A phenylalanine on a loop, just after an asparagine, a glutamate and a proline, is the landmark of this site on the DUF5666 domain-containing protein from Alcaligenaceae. Beside it, the target's strands present both valines and charged side chains.

Target sequence: MRALLLALCLSVSSLWACAQPAPQAGDVITLEGRIVLKGNEPFVVAVLESGDRQWDLRGLTRQQMQDLQSRTVTVTGTVARPAGEAGGGMPAQLQVQSIR

Starting minibinder, 84 residues: DEELERQLERFYRRAKALYESPEFDKKMKDPEMKEAFKEFIELYEEFREEEDPEERRRLFEEVMERGEEVNRYGRYYGYPFFNQ

This is the structural model for those sequences.
Amino acid sequence: MRALLLALCLSVSSLWACAQPAPQAGDVITLEGRIVLKGNEPFVVAVLESGDRQWDLRGLTRQQMQDLQSRTVTVTGTVARPAGEAGGGMPAQLQVQSIR
Amino acid sequence: DEELERQLERFYRRAKALYESPEFDKKMKDPEMKEAFKEFIELYEEFREEEDPEERRRLFEEVMERGEEVNRYGRYYGYPFFNQ
């Protein structure tokens, strides 16, 4: 009787560790990466290159973009558009809350 | 401010010239991207004609959002003046 209950608990625990779901719209996430500026005036955008992905950053001032260009930063923000097919093939987009 | 509006007008002229060019029709097969360009162009032209300050401010915000989208599409498809 006790061994069966212990096996059930272990099975449930392993399901929680299996997947790291892709960020979805509305999620608050933290990413580390290098900032590059892309685009054409007046729509120059800071792009965070994090791992294999690029994230368009929203909510930065022009001064912040100039100051942060080419630097590696840690960004916390809200996913405005997710990556890949869930974002319709368009670049992923993050609304910035803070940068360190 | 005035510099931002001048930049927006230059962007509009370039986006419209591209949208109306034969090269755009040959290269761009995505109907969603074509519609985005058309919507931005029409919205900017409405903004330009709007005289009510509050409605003009509202339209300006929409124009900026649509223009950002158009710029991302241009960047994505590699049109030169969208990637400086």

Every structure and every effect on binding described here comes from computation rather than experiment.

At the start, binder helices 1 and 4 surround target Phe43, while a binder loop near the C-terminus hydrogen-bonds to target Asn40. Each trial makes substitutions in the best binder so far, the incumbent, and is judged against it.

## Trial 1: Position 67

What does Gly67→Tyr do in helix 4?

Result: It is predicted to be harmful. Glycine only grazes target Phe43, and with tyrosine the binder cannot be placed reliably. There may be no room for a side chain here.

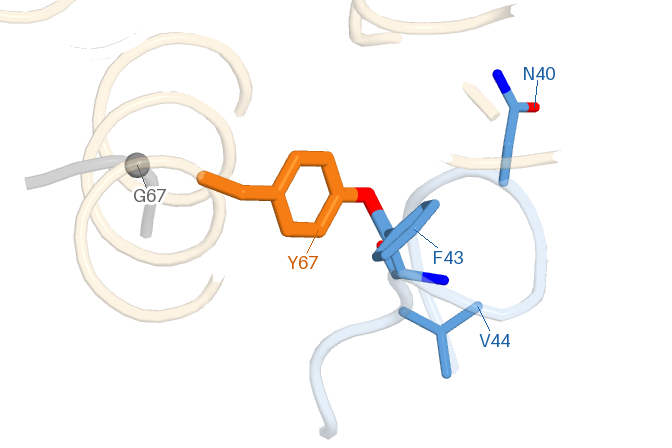
Gly67→Tyr, with the old residue in gray, the new one in orange and target Asn40, Phe43 and Val44 in blue. The close-ups each come from a single predicted structure, whose polar contacts are dashed; a bond that most other predictions lack is treated as absent in the text.

## Trial 2: Positions 68 and 72

How does Glu68→Leu/Arg72→Trp, which removes two charges from helix 4, fare?

Result: Predicted binding is unchanged. Leucine rests against target Phe43 as glutamate does. Tryptophan keeps the contact with target Met90, adds Pro91 and removes a positive charge near target Arg81, without net benefit.

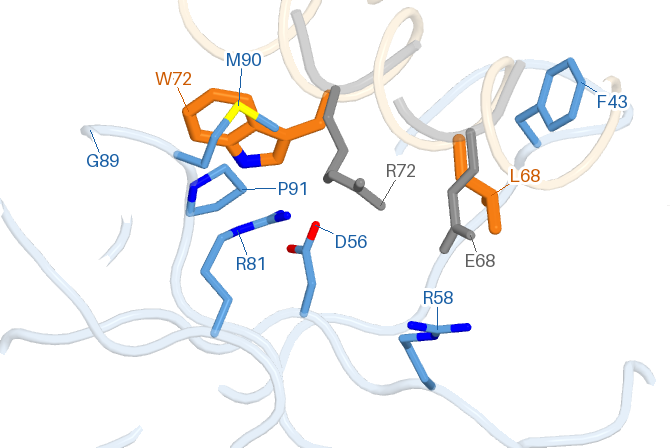
Glu68→Leu/Arg72→Trp with target residues including Phe43, Arg81, Met90 and Pro91.

## Trial 3: Position 77

What follows from Tyr77→Asn in helix 4?

Result: It is predicted to be harmless. Tyrosine has no lasting target contact and asparagine merely brushes target Gly88, so little changes at the interface.

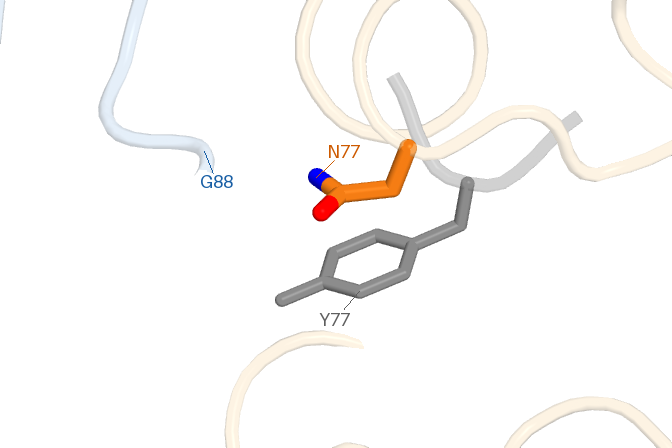
Tyr77→Asn beside target Gly88.

## Trial 4: Position 82

How does the loop substitution Phe82→Asn compare?

Result: It is computed to be neutral. A faint touch on target Gly39 and Asn40 becomes packing and a hydrogen bond with Asn40, and binder Tyr76 engages target Gly88 and Gly89. Binder Phe81 loses its backbone hydrogen bond to Asn40, perhaps offsetting these gains.

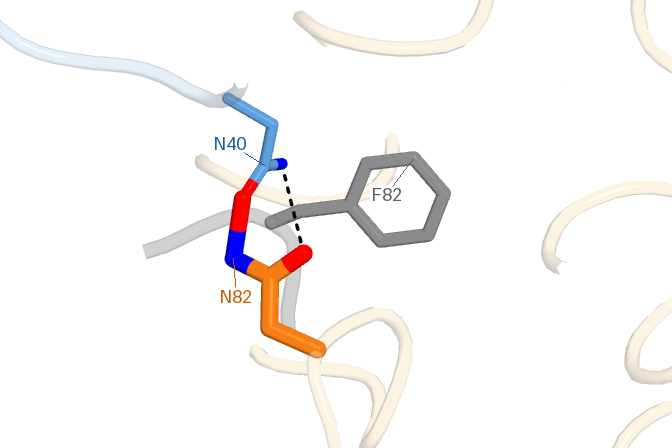
Phe82→Asn near target Asn40, with the old binder overlaid on the new pose.

## Trial 5: Position 67

What happens with Gly67→Ala, which adds only a methyl group?

Result: It underperforms in silico. As with tyrosine, no dependable pose emerges. Together, the two trials suggest that helix 4 needs glycine to sit close to target Phe43.

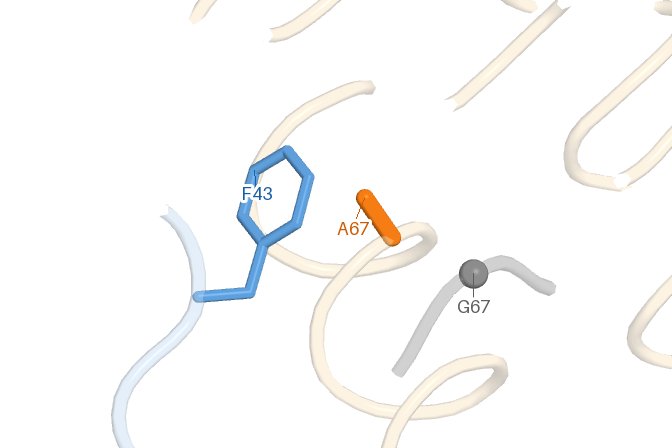
Gly67→Ala next to target Phe43.

## Trial 6: Positions 11 and 84

What is the effect of Phe11→Ile/Gln84→Asn?

Result: Predicted binding stays about the same, and the starting design remains the incumbent. Isoleucine in helix 1 preserves the nonpolar contact with target Phe43, and the shorter terminal amide still hydrogen-bonds to target Asn40. Binder Met33 also reaches target Met90.

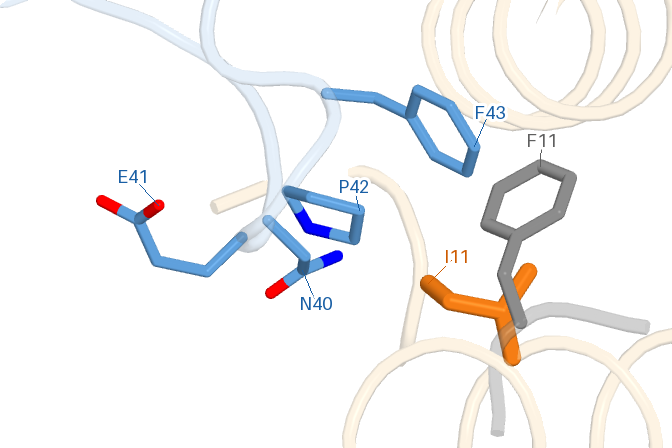
Phe11→Ile with target Asn40, Glu41, Pro42 and Phe43.

## Trial 7: Position 75

How does Arg75→Phe in helix 4 affect the design?

Result: It is predicted to strengthen binding greatly and becomes the incumbent. Arginine lies against target Lys38 and forms a salt bridge with Asp56, whereas phenylalanine covers target Lys38, Gly39 and Val45. A flat nonpolar ring probably suits this patch better than a positive charge beside lysine.

Binder Arg72 takes over the salt bridge and no longer sits near target Arg81. Binder Arg14 also gains a hydrogen bond to target Asn40, and binder Asn71 meets target Gly39.

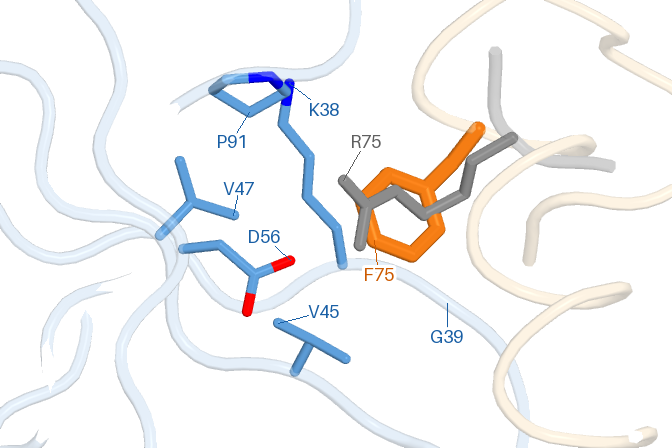
Arg75→Phe among target residues including Lys38, Gly39, Val45 and Asp56.

## Trial 8: Positions 14 and 81

What does Arg14→Leu/Phe81→Tyr do?

Result: The pair is computed to be favorable and is carried forward. In helix 1, leucine gives up arginine's hydrogen bond to target Asn40, while loop residue 81, previously without a stable contact in the incumbent, bonds to Asn40 through its backbone. Binder Asn71 leaves target Gly39. Neither substitution can be credited separately.

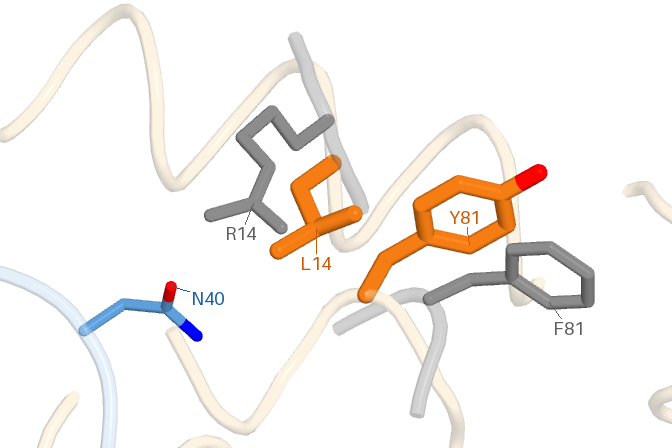
Arg14→Leu/Phe81→Tyr around target Asn40.

## Trial 9: Positions 72 and 82

How does Arg72→Ala/Phe82→Tyr fare?

Result: Predicted binding is sharply reduced. Arginine lies across target Val45, Asp56 and Met90 and pairs with the charge of Asp56, whereas alanine scarcely reaches Met90. Tyrosine retains the loop's backbone bond to target Asn40 and adds contact with Lys38. Losing arginine is the likelier cause, although this trial does not isolate it.

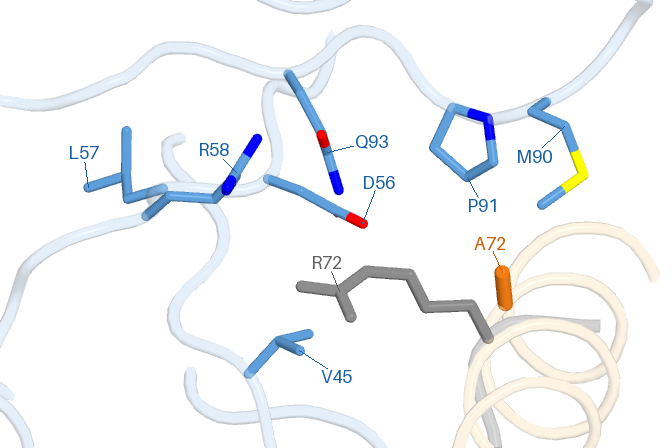
Arg72→Ala with target residues including Val45, Asp56, Arg58 and Met90.

## Trial 10: Position 77

What does Tyr77→Asn do in the present incumbent?

Result: Here it is computed to be unfavorable. Only a glancing contact with target Gly88 disappears, which hardly explains the decline.

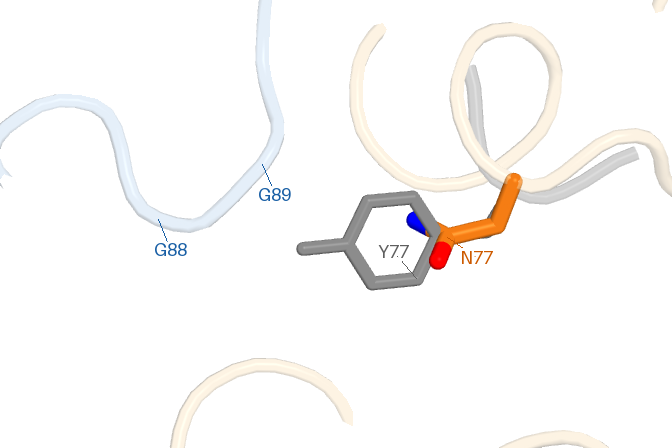
Tyr77→Asn near target Gly88 and Gly89.

## Trial 11: Position 83

What comes of adding a negative charge to the loop with Asn83→Glu?

Result: It is predicted to be harmless, and the incumbent stays. Both residues only skim target Lys38 and Asn40, with no salt bridge to the lysine. Binder Asn71 regains contact with target Gly39.

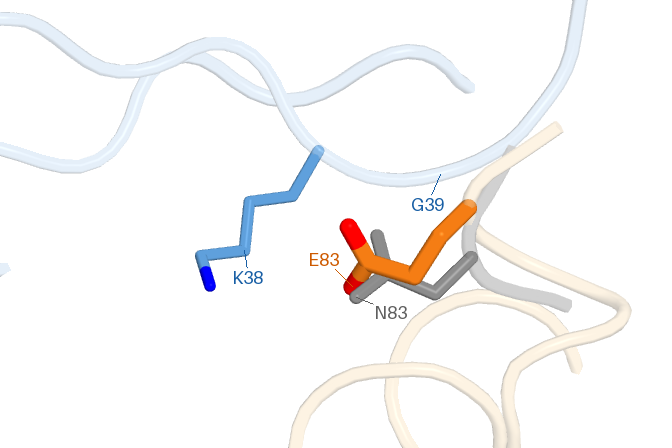
Asn83→Glu beside target Lys38 and Gly39.

## Trial 12: Positions 15 and 77

How does Ala15→Val/Tyr77→Asn compare?

Result: It outperforms the incumbent in silico, and both substitutions are kept. Neither new residue holds a target contact, but binder Asn71 and Asn83 settle against target Gly39, with Asn83 forming a hydrogen bond between backbones. Since Tyr77→Asn alone is unfavorable in the same background, Val15 appears to make the difference, perhaps by adjusting how helix 1 packs within the binder.

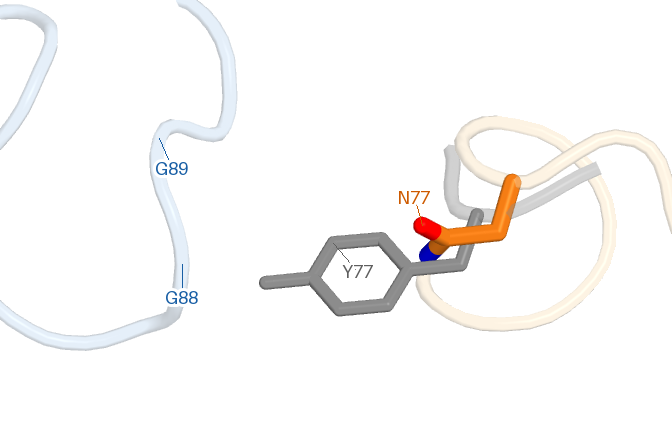
Tyr77→Asn with target Gly88 and Gly89.

## Trial 13: Position 79

What happens when Tyr79→Phe removes a hydroxyl from the loop?

Result: It is predicted to be helpful and joins the incumbent. Neither ring steadily touches the target, and binder Arg72 loses contact with target Met90. The contacts leave the gain unexplained.

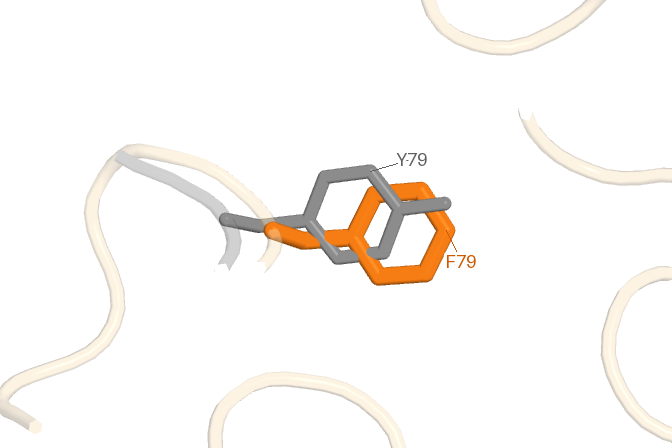
Tyr79→Phe, with no target residue near enough to draw.

## Trial 14: Position 75

What is the effect of enlarging the ring with Phe75→Trp?

Result: It is predicted to weaken binding greatly. Tryptophan keeps phenylalanine's contacts with target Lys38, Gly39, Val45 and Val47 and adds Pro91. However, binder Arg72 trades packing against target Val45 and Asp56 for Met90 and Pro91, nearing the like charge of target Arg81. Binder Tyr76 also loses its hydrogen bond to Asp56. The larger ring seems to displace its neighbors.

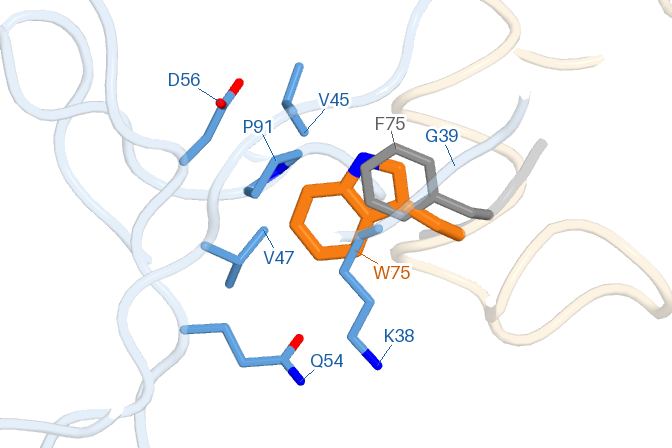
Phe75→Trp among target residues including Lys38, Val45, Val47, Asp56 and Pro91.

## Trial 15: Position 64

How does Met64→Leu in helix 4 fare?

Result: Predicted binding is unchanged, so methionine stays. Either side chain lies against target Phe43, suggesting that both supply enough nonpolar surface.

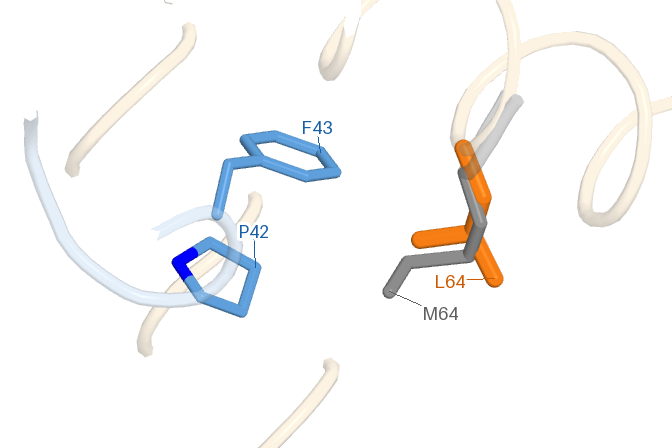
Met64→Leu beside target Pro42 and Phe43.

## Trial 16: Position 68

What does Glu68→Tyr do in helix 4?

Result: It is computed to be strongly unfavorable. Tyrosine keeps the contact with target Phe43 and extends to target Val45, which binder Arg72 gives up while gaining target Met90. The ring may crowd arginine out of place.

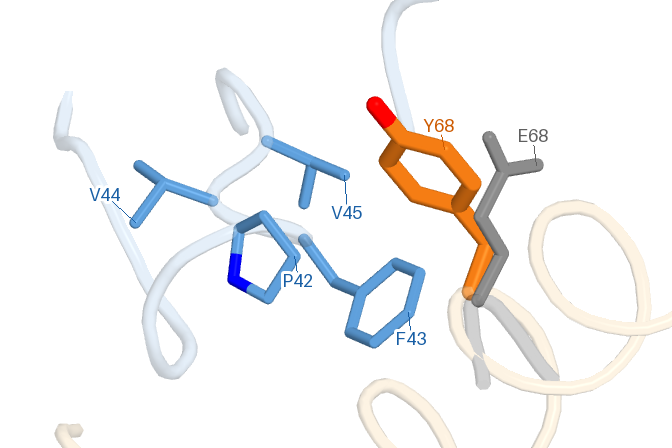
Glu68→Tyr with target Pro42, Phe43, Val44 and Val45.

## Trial 17: Position 77

What follows from the reversal Asn77→Tyr?

Result: It is neutral in silico and is not kept. A light touch on target Gly88 gives way to packing against target Met90. The effect of this position apparently depends on the rest of the binder.

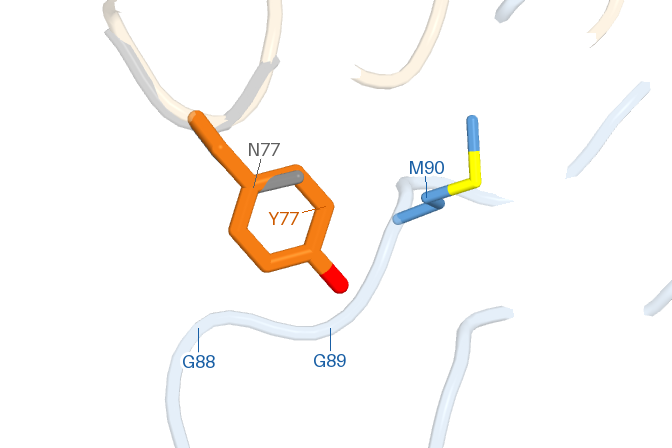
Asn77→Tyr near target Gly88, Gly89 and Met90.

## What the target wants

The best design emerges from trial 13 and carries Arg14→Leu/Ala15→Val/Arg75→Phe/Tyr77→Asn/Tyr79→Phe/Phe81→Tyr. Its interface is confidently modelled, and its predicted binding is far better than at the start.

Final sequence: DEELERQLERFYRLVKALYESPEFDKKMKDPEMKEAFKEFIELYEEFREEEDPEERRRLFEEVMERGEEVNRYGFYNGFPYFNQ

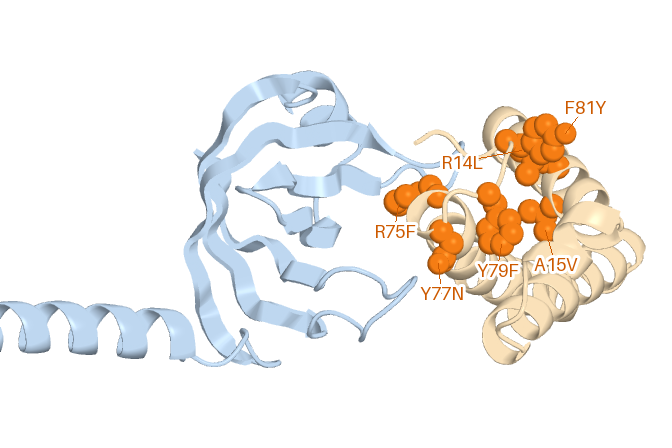
The final complex, with the target in pale blue, the binder in pale orange and side chains that differ from the start as orange spheres.

The predictions favor enclosing target Pro42 and Phe43 with binder Leu4, Gln7, Leu8, Phe11, Met64 and Glu68, with some freedom among nonpolar side chains at 11 and 64. Hydrogen bonds from binder Asn71 and the backbones of Tyr81 and Asn83 secure the same target loop.

Over the strands, they favor phenylalanine at binder position 75 against target Lys38, Val45 and Val47. Beside it, binder Arg72 supplies a salt bridge and Tyr76 a hydrogen bond to target Asp56, while binder Tyr73 and Tyr76 cover target Met90. Binder Val15 and Phe79 appear to help indirectly.

The predictions argue against replacing binder Gly67, placing tryptophan at 75 or tyrosine at 68, and probably against shortening Arg72 once it pairs with target Asp56. An extra contact appears to be a poor trade when it displaces a well-placed neighbor.